The target is TPR repeat-containing protein 08 from Orientia tsutsugamushi.

Target sequence: MNELGHNQEAIKNYDIAIKYKPDFAVAYHAKGNALKNLEKLLEAIENYDQAILYRPNYADHYNSKGIALNELGRHQEAMESYNLAIKYDSDNVYAYQLANELAKKIKKSNLRIITD

Starting antibody Fv, with VH and VL each numbered sequentially: VH: QVQLVQSGAEVKKPGASVKVSCKASGYSFSRSNFSWVRQAPGQGIEWMGWIVVHKGYTNYAQKVQGRVTMTTDRSTSTAYMDLRSLRSDDTAVYYCARAQQSSPDYEYDKEHKDVWGQGTTVTVSS VL: DVVMTQSPLSLPVTLGQPASISCRSSQSPEEFFLFHHVNWFQQRPGQSPRRLIYKTSDRASGVPDRFSGSGSGTDFTLKISRVEAEDVGFYYCMQRTLDQVTFGGGTKVEIK

Computed backbone of the complex, before any changes:
Amino acid sequence: MNELGHNQEAIKNYDIAIKYKPDFAVAYHAKGNALKNLEKLLEAIENYDQAILYRPNYADHYNSKGIALNELGRHQEAMESYNLAIKYDSDNVYAYQLANELAKKIKKSNLRIITD
Amino acid sequence: QVQLVQSGAEVKKPGASVKVSCKASGYSFSRSNFSWVRQAPGQGIEWMGWIVVHKGYTNYAQKVQGRVTMTTDRSTSTAYMDLRSLRSDDTAVYYCARAQQSSPDYEYDKEHKDVWGQGTTVTVSS
Amino acid sequence: DVVMTQSPLSLPVTLGQPASISCRSSQSPEEFFLFHHVNWFQQRPGQSPRRLIYKTSDRASGVPDRFSGSGSGTDFTLKISRVEAEDVGFYYCMQRTLDQVTFGGGTKVEIK
């Protein structure tokens, strides 16, 4: 369902939903996901930030934002986003998984620098 | 209402494998995260691992790493834990669990509520 | 790596009196993990565990207000302000790290 043409059509539908309900966090999050699938990472983050604005206590907004930040190489910001997901839902094992994988990536990069 | 129903008790010999099932009733299976724990007779609770259903990501307790595989079947809304190379100290009651999680669609579900399976007794004896 | 040490291991209590269970984590908060929380579980005889406390001090749904949790850093406490007969059973603390979950060894609460 997430082919390029389907993502573009989904964005149009989410824009309609947002027009009718400008504080609809679900629509911003879904639009962010579609934009991320189109590799428009900065636009995806803007939409995740809108979702967070209207519903700041839903952990998966922060997980999705962190994933997009990580893909941009903004690792410290991604970790902060995952920690916010954990703050709002300490049972969100997906957030722990995401943070753990990022921590390994950072640690591996730091080790390589040290040995050079 | 979410319920977790586990498979029945099993008796196994050392060296065998066991696969415990945990069937969820509820519509959020693909967005669920499941944890498995066990409790040996007269002992405390020991974490076995977790699985993130929609990504298939797993983390396993170090003590059972290499012997356990956790999987799901979305068509039957069932989580599985497969434990191989059984030993007598694997004798335990095995539980699956998930925490109730909020979502954009369930804004009014603000309370934390765990759902636990009833437990599956696995006995490993020669 | 993380060890959760509970004390006492056995706690005989008089009905209506307070009870207190301690849990100590062997690990300080990780460099990347800004929030360090403990959960408390109750297991009545013959039943599955149930969560009493999450995020160190928040009561789970349906848990009576006689249960309270507190603590920070590596030291955490579960208190029962007035023990009732239904409180008999085992109590476990639990902590998540980024990739592991560790339970304490348990505390048996029984009426003397």

None of these binders has been made or tested, so every structure and binding effect is a prediction.

Following VH Val52→Ile, how does the candidate compare with the reference, the best design so far?

Result: It is predicted to bind comparably, and the reference stays. Like valine, isoleucine rests against the target's Val93 and Tyr94, so the extra carbon finds no new partner. Nearby, VH His54 and Asn59 lose contacts.

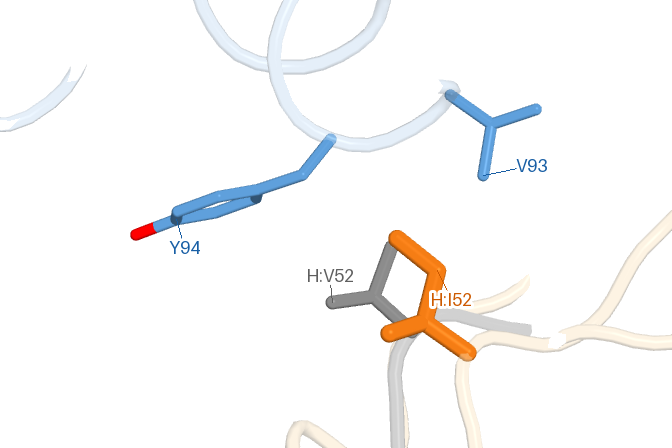
VH Val52→Ile beside target Val93 and Tyr94, with the old side chain gray, the new one orange and target residues blue. These views use one predicted model apiece and draw its polar contacts as dashes; the text follows the consensus of the predictions, so the two can differ.

Do VH Asp105→Arg and VL Leu34→Arg enhance affinity?

Result: No, predicted affinity is comparable, and neither is kept. VH position 105 only grazes the target with either residue. VL Arg34 preserves leucine's packing and backbone hydrogen bond with target Asn83 and adds a salt bridge to Glu80, yet the pair brings no net gain.

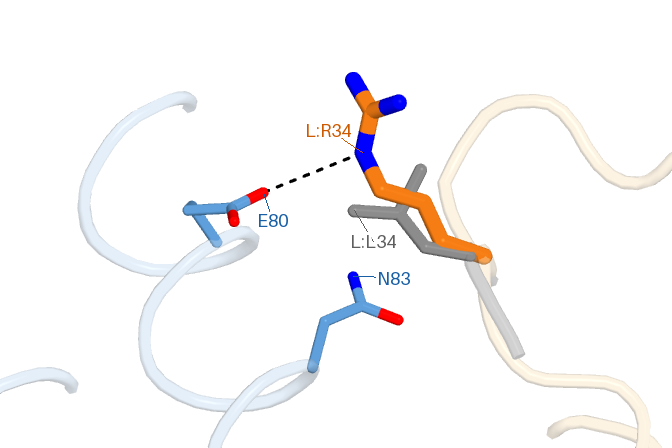
VL Leu34→Arg with target Glu80 and Asn83.

In the model, does VH Ala99→Ile tighten or loosen the complex?

Result: It tightens the modelled complex and becomes the reference. Alanine in this CDR-H3 position sits against target Asp91, whereas isoleucine hardly reaches it, and VH Asn59 and VL Asp99 lose contacts too. The contacts do not explain the gain, though a branched side chain might help support the loop.

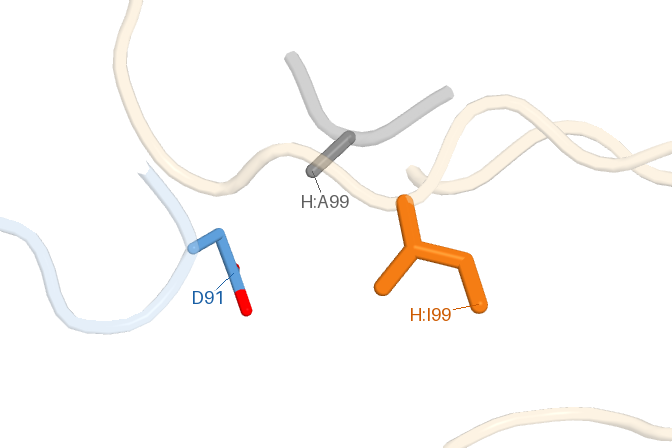
VH Ala99→Ile next to target Asp91.

After VH Ser102→Pro and VL His37→Phe, how does binding compare?

Result: It is predicted to be better, and both replacements carry forward. VH position 102 has no stable target contact before or after, and VL Phe37 lies against target Ser90 as histidine did. The new contacts are in CDR-H3, where VH Gln100 hydrogen-bonds to target Asp89 and VH Gln101 to Ser90. Proline may steady the loop in a useful shape, but neither replacement can be credited alone.

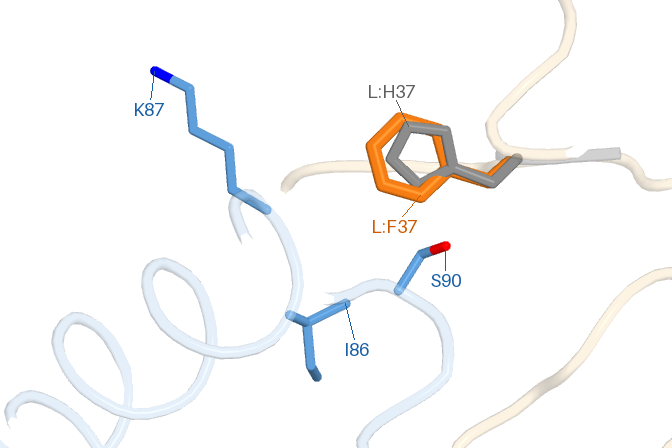
VL His37→Phe with target Ile86, Lys87 and Ser90.

Does the VH Gln101→Ile candidate show enhanced affinity?

Result: No, predicted affinity is diminished, so glutamine stays. It lies against target Asp89 and Asp91, hydrogen-bonds to Ser90, and bonds to Asp91 through its own backbone. Isoleucine retains only the Asp89 packing, and VH Asp105 also lets go of target Ala59 and Asp60. This polar target loop appears to need an amide's hydrogen bonds, which a hydrocarbon side chain cannot supply.

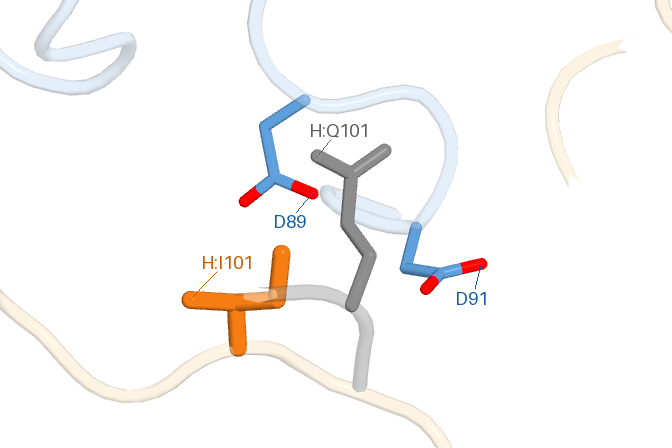
VH Gln101→Ile with target Asp89 and Asp91, the old binder laid onto the new pose.

Do VL Phe37→Tyr and VL Arg96→Val tighten or loosen the complex?

Result: They loosen the modelled complex greatly and are dropped. No reliable pose emerges, so the new contacts are unknown. In the reference, VL Phe37 touches target Ser90, while VL Arg96 forms a salt bridge with Asp91, bonds to the Ser90 backbone and leans on Tyr96. Valine lacks that charge and reach, making it the likelier cause, although tyrosine's added hydroxyl may contribute.

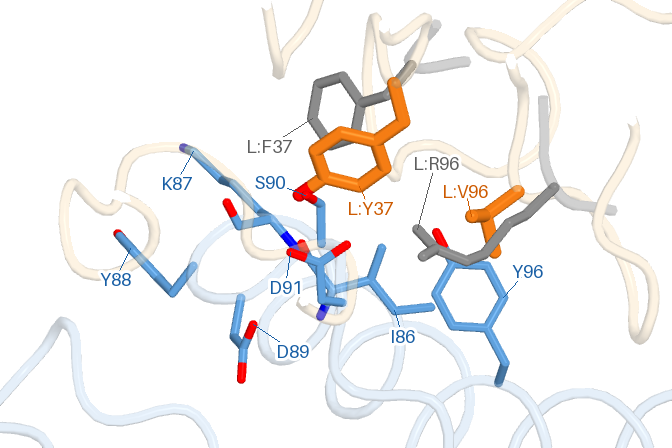
VL Arg96→Val and Phe37→Tyr near target Ser90, Asp91 and Tyr96, laid onto the earlier design's pose.

Following VH Lys55→Arg, Gln100→Glu and Ser103→Ile, how does the candidate compare?

Result: It is predicted to bind far worse, and the reference stands. VH Arg55 adds a hydrogen bond to target Tyr94, which lysine only packs against, and VH position 103 stays peripheral. VH Glu100 gives up glutamine's bond to target Asp89 for contacts with Asp91, Asn92 and Val93, while VH Gln101 loses contacts with Asp89 and Ser90. A negative charge near these aspartates is a plausible cause, though it is not tested alone.

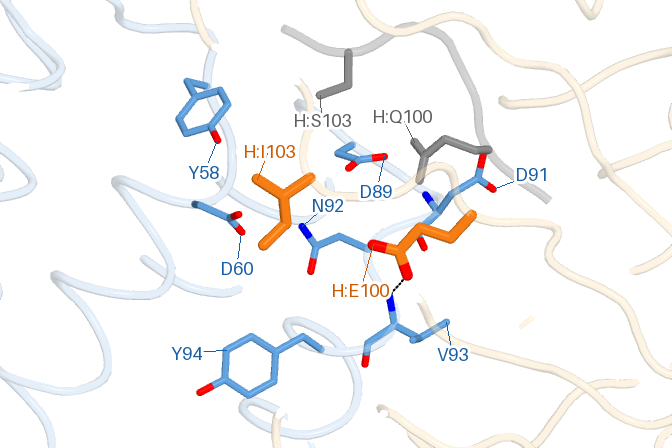
VH Gln100→Glu and Ser103→Ile with target Tyr58, Asp89, Asp91 and Val93.

Is affinity enhanced by VH Ile99→Ala, VL Leu34→Arg and VL Phe37→His?

Result: No, it is predicted to fall, and none is kept. VH Ala99 again touches target Asp91, VL His37 still meets Ser90, and VL Arg34 again reaches Glu80. However, VH Gln100 and Gln101 lose contacts with target Asp89 and Ser90. VH Pro102 is still present, so proline alone seems insufficient to hold that network in this setting.

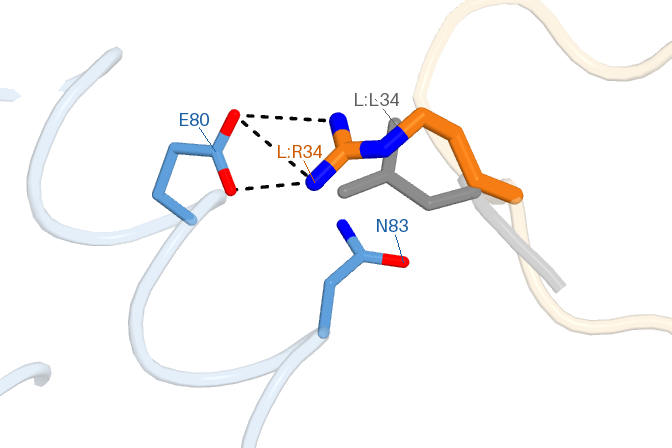
VL Leu34→Arg alongside target Glu80 and Asn83.

Do VH Val52→Lys and Gln101→Gly tighten or loosen the complex?

Result: The modelled complex loosens sharply, with no trustworthy pose, and both are discarded. Lysine puts a charge where valine meets the nonpolar surfaces of target Val93 and Tyr94. Glycine removes the side chain that engages target Asp89 through Asp91 and probably makes CDR-H3 more flexible. Either could be responsible.

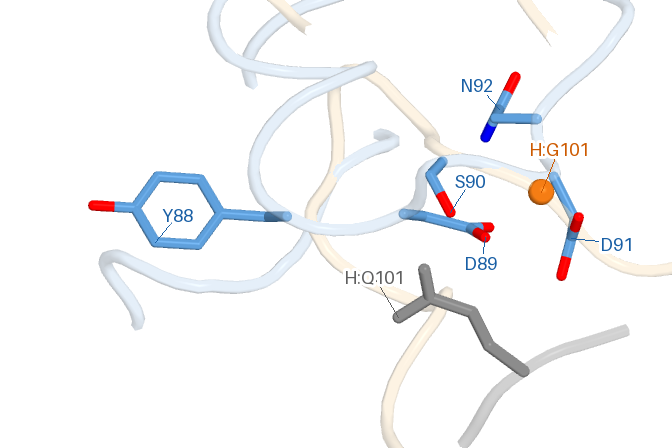
VH Gln101→Gly beside target Tyr88 through Asn92, laid onto the earlier design's pose.

With VH Pro104→Leu and VL Phe37→Leu, how does binding compare?

Result: It is predicted to be worse, so the reference holds. VH Pro104 nestles against target Asn57 and Tyr58, but leucine only brushes Asn57. VL Leu37 likewise skims target Ile86, Ser90 and Tyr96, where phenylalanine sits firmly on Ser90. VH Gln100 also loses its bond to Asp89. Flexible leucines may fit these surfaces less well than the rings they replace.

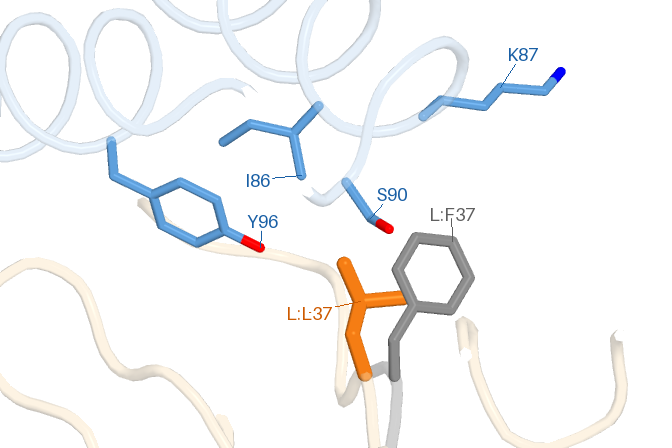
VL Phe37→Leu among target Ile86, Lys87, Ser90 and Tyr96.

Do VH Asn33→Leu, VH Ile99→Tyr and VL Phe37→Ser enhance affinity?

Result: No, predicted affinity is greatly diminished, and all are dropped. VH Leu33 keeps asparagine's contact with target Val93, but VH Tyr99 finds no stable partner and VL Ser37 scarcely reaches Ser90. The binder shifts, pulling VH Trp50 off target Tyr96 and VH Val52 off Val93 and Tyr94. Adding bulk in VH while removing it in VL may upset the fit.

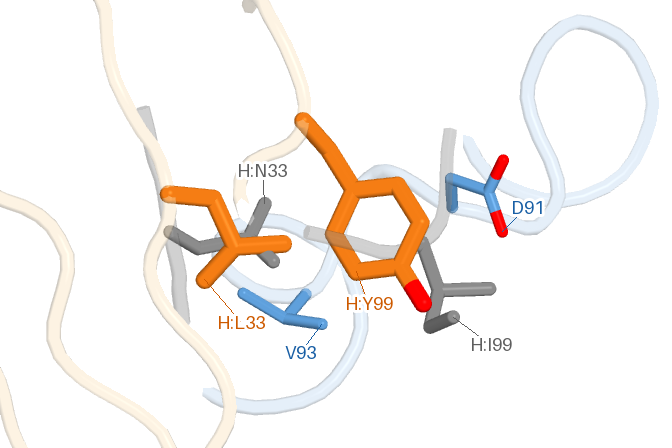
VH Asn33→Leu and Ile99→Tyr with target Asp91 and Val93.

Does VH Tyr57→Phe tighten or loosen the complex?

Result: Neither; modelled binding is about the same, and the reference stays. Both rings lie on target Tyr94 and Gln97, although VH Val52 slips off Val93. The hydroxyl at this CDR-H2 position appears dispensable.

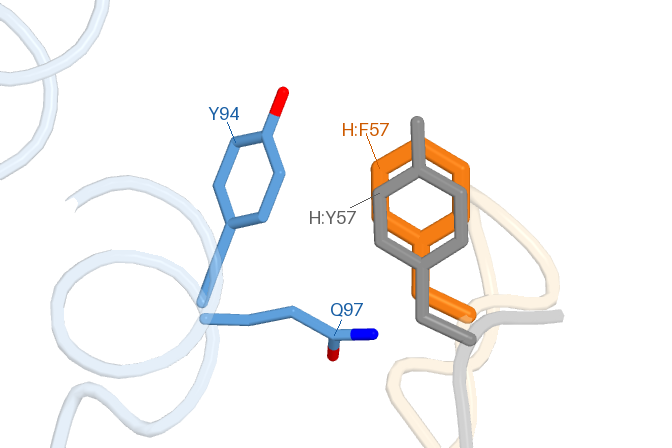
VH Tyr57→Phe against target Tyr94 and Gln97.

Following VH Tyr57→Leu, VH Glu111→Pro and VL Phe33→Leu, how does the candidate compare?

Result: It is predicted to bind better and becomes the reference. VH Leu57 still covers target Tyr94 and Gln97, while VL Leu33 keeps Tyr96 but releases Ile86. VH position 111 has no lasting target contact either way. Elsewhere, VH Tyr106 gains target Arg55 as VH Pro104 and Asp105 leave Tyr58. These exchanges do not clearly explain the gain. Proline may stiffen CDR-H3, but its contribution cannot be separated from the others.

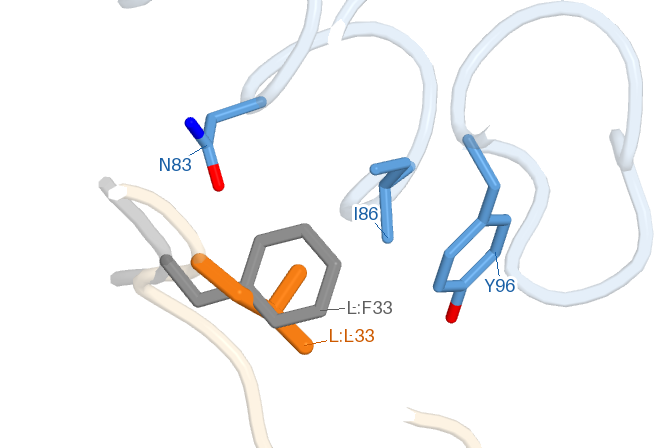
VL Phe33→Leu with target Asn83, Ile86 and Tyr96.

Is affinity enhanced by VH Tyr108→Val, VL Phe35→Glu and VL Leu98→Tyr?

Result: No, predicted affinity is diminished, and none is kept. VH Val108 loses tyrosine's contact with target Val26. VL Glu35 only grazes target Lys87, whereas phenylalanine lies across Asn83 and Lys87. VL Tyr98 extends leucine's contacts with target Ala99 and Asn100 to Ala103, but VL Leu33, VL Leu34 and VH Trp50 lose contacts. The lost packing probably outweighs the added reach.

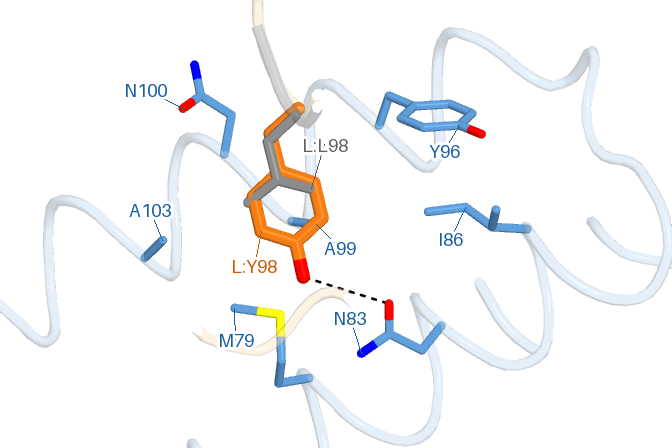
VL Leu98→Tyr with target Tyr96, Ala99, Asn100 and Ala103.

The best design carries VH Tyr57→Leu, Ala99→Ile, Ser102→Pro and Glu111→Pro, plus VL Phe33→Leu and His37→Phe. It has a confidently modelled interface and is predicted to bind far better than the start.

Final sequence: VH: QVQLVQSGAEVKKPGASVKVSCKASGYSFSRSNFSWVRQAPGQGIEWMGWIVVHKGLTNYAQKVQGRVTMTTDRSTSTAYMDLRSLRSDDTAVYYCARIQQPSPDYEYDKPHKDVWGQGTTVTVSS VL: DVVMTQSPLSLPVTLGQPASISCRSSQSPEEFLLFHFVNWFQQRPGQSPRRLIYKTSDRASGVPDRFSGSGSGTDFTLKISRVEAEDVGFYYCMQRTLDQVTFGGGTKVEIK

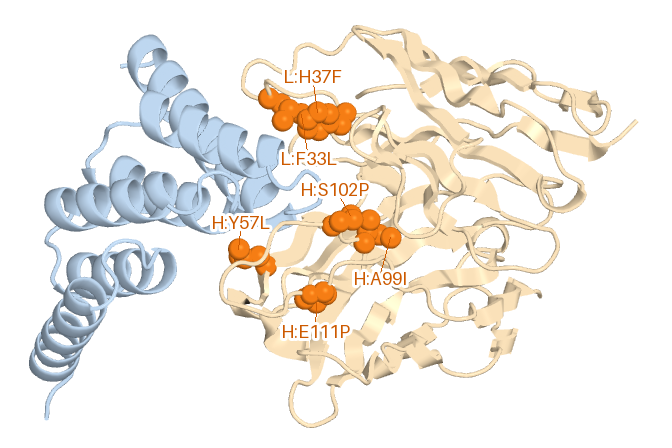
The final complex, with the target pale blue, the binder pale orange and side chains that differ from the start as orange spheres.

At the target's Asp89–Ser90–Asp91 loop, the predictions favor hydrogen bonds and positive charge: glutamines at VH 100 and 101, and arginines at VL 51 and 96. VH Gln101 has the clearest individual support.

On the neighbouring helices, they favor nonpolar packing. VH Trp50, Val52 and Leu57 cover target Val93, Tyr94, Tyr96 and Gln97. VL Phe32, Phe35 and Phe37 span target Met79, Asn83, Lys87, Ser90 and Ala103. Isoleucine suits VH 99, and prolines at VH 102 and 111 accompany gains without steady target contact.

The predictions argue against replacing VH Gln101 with a nonpolar residue. Less certainly, because these replacements come in groups, they disfavor removing VL Arg96, placing an acid at VH 100 or a charge at VH 52, and giving up the rings at VL 35, VL 37, VH 104 or VH 108.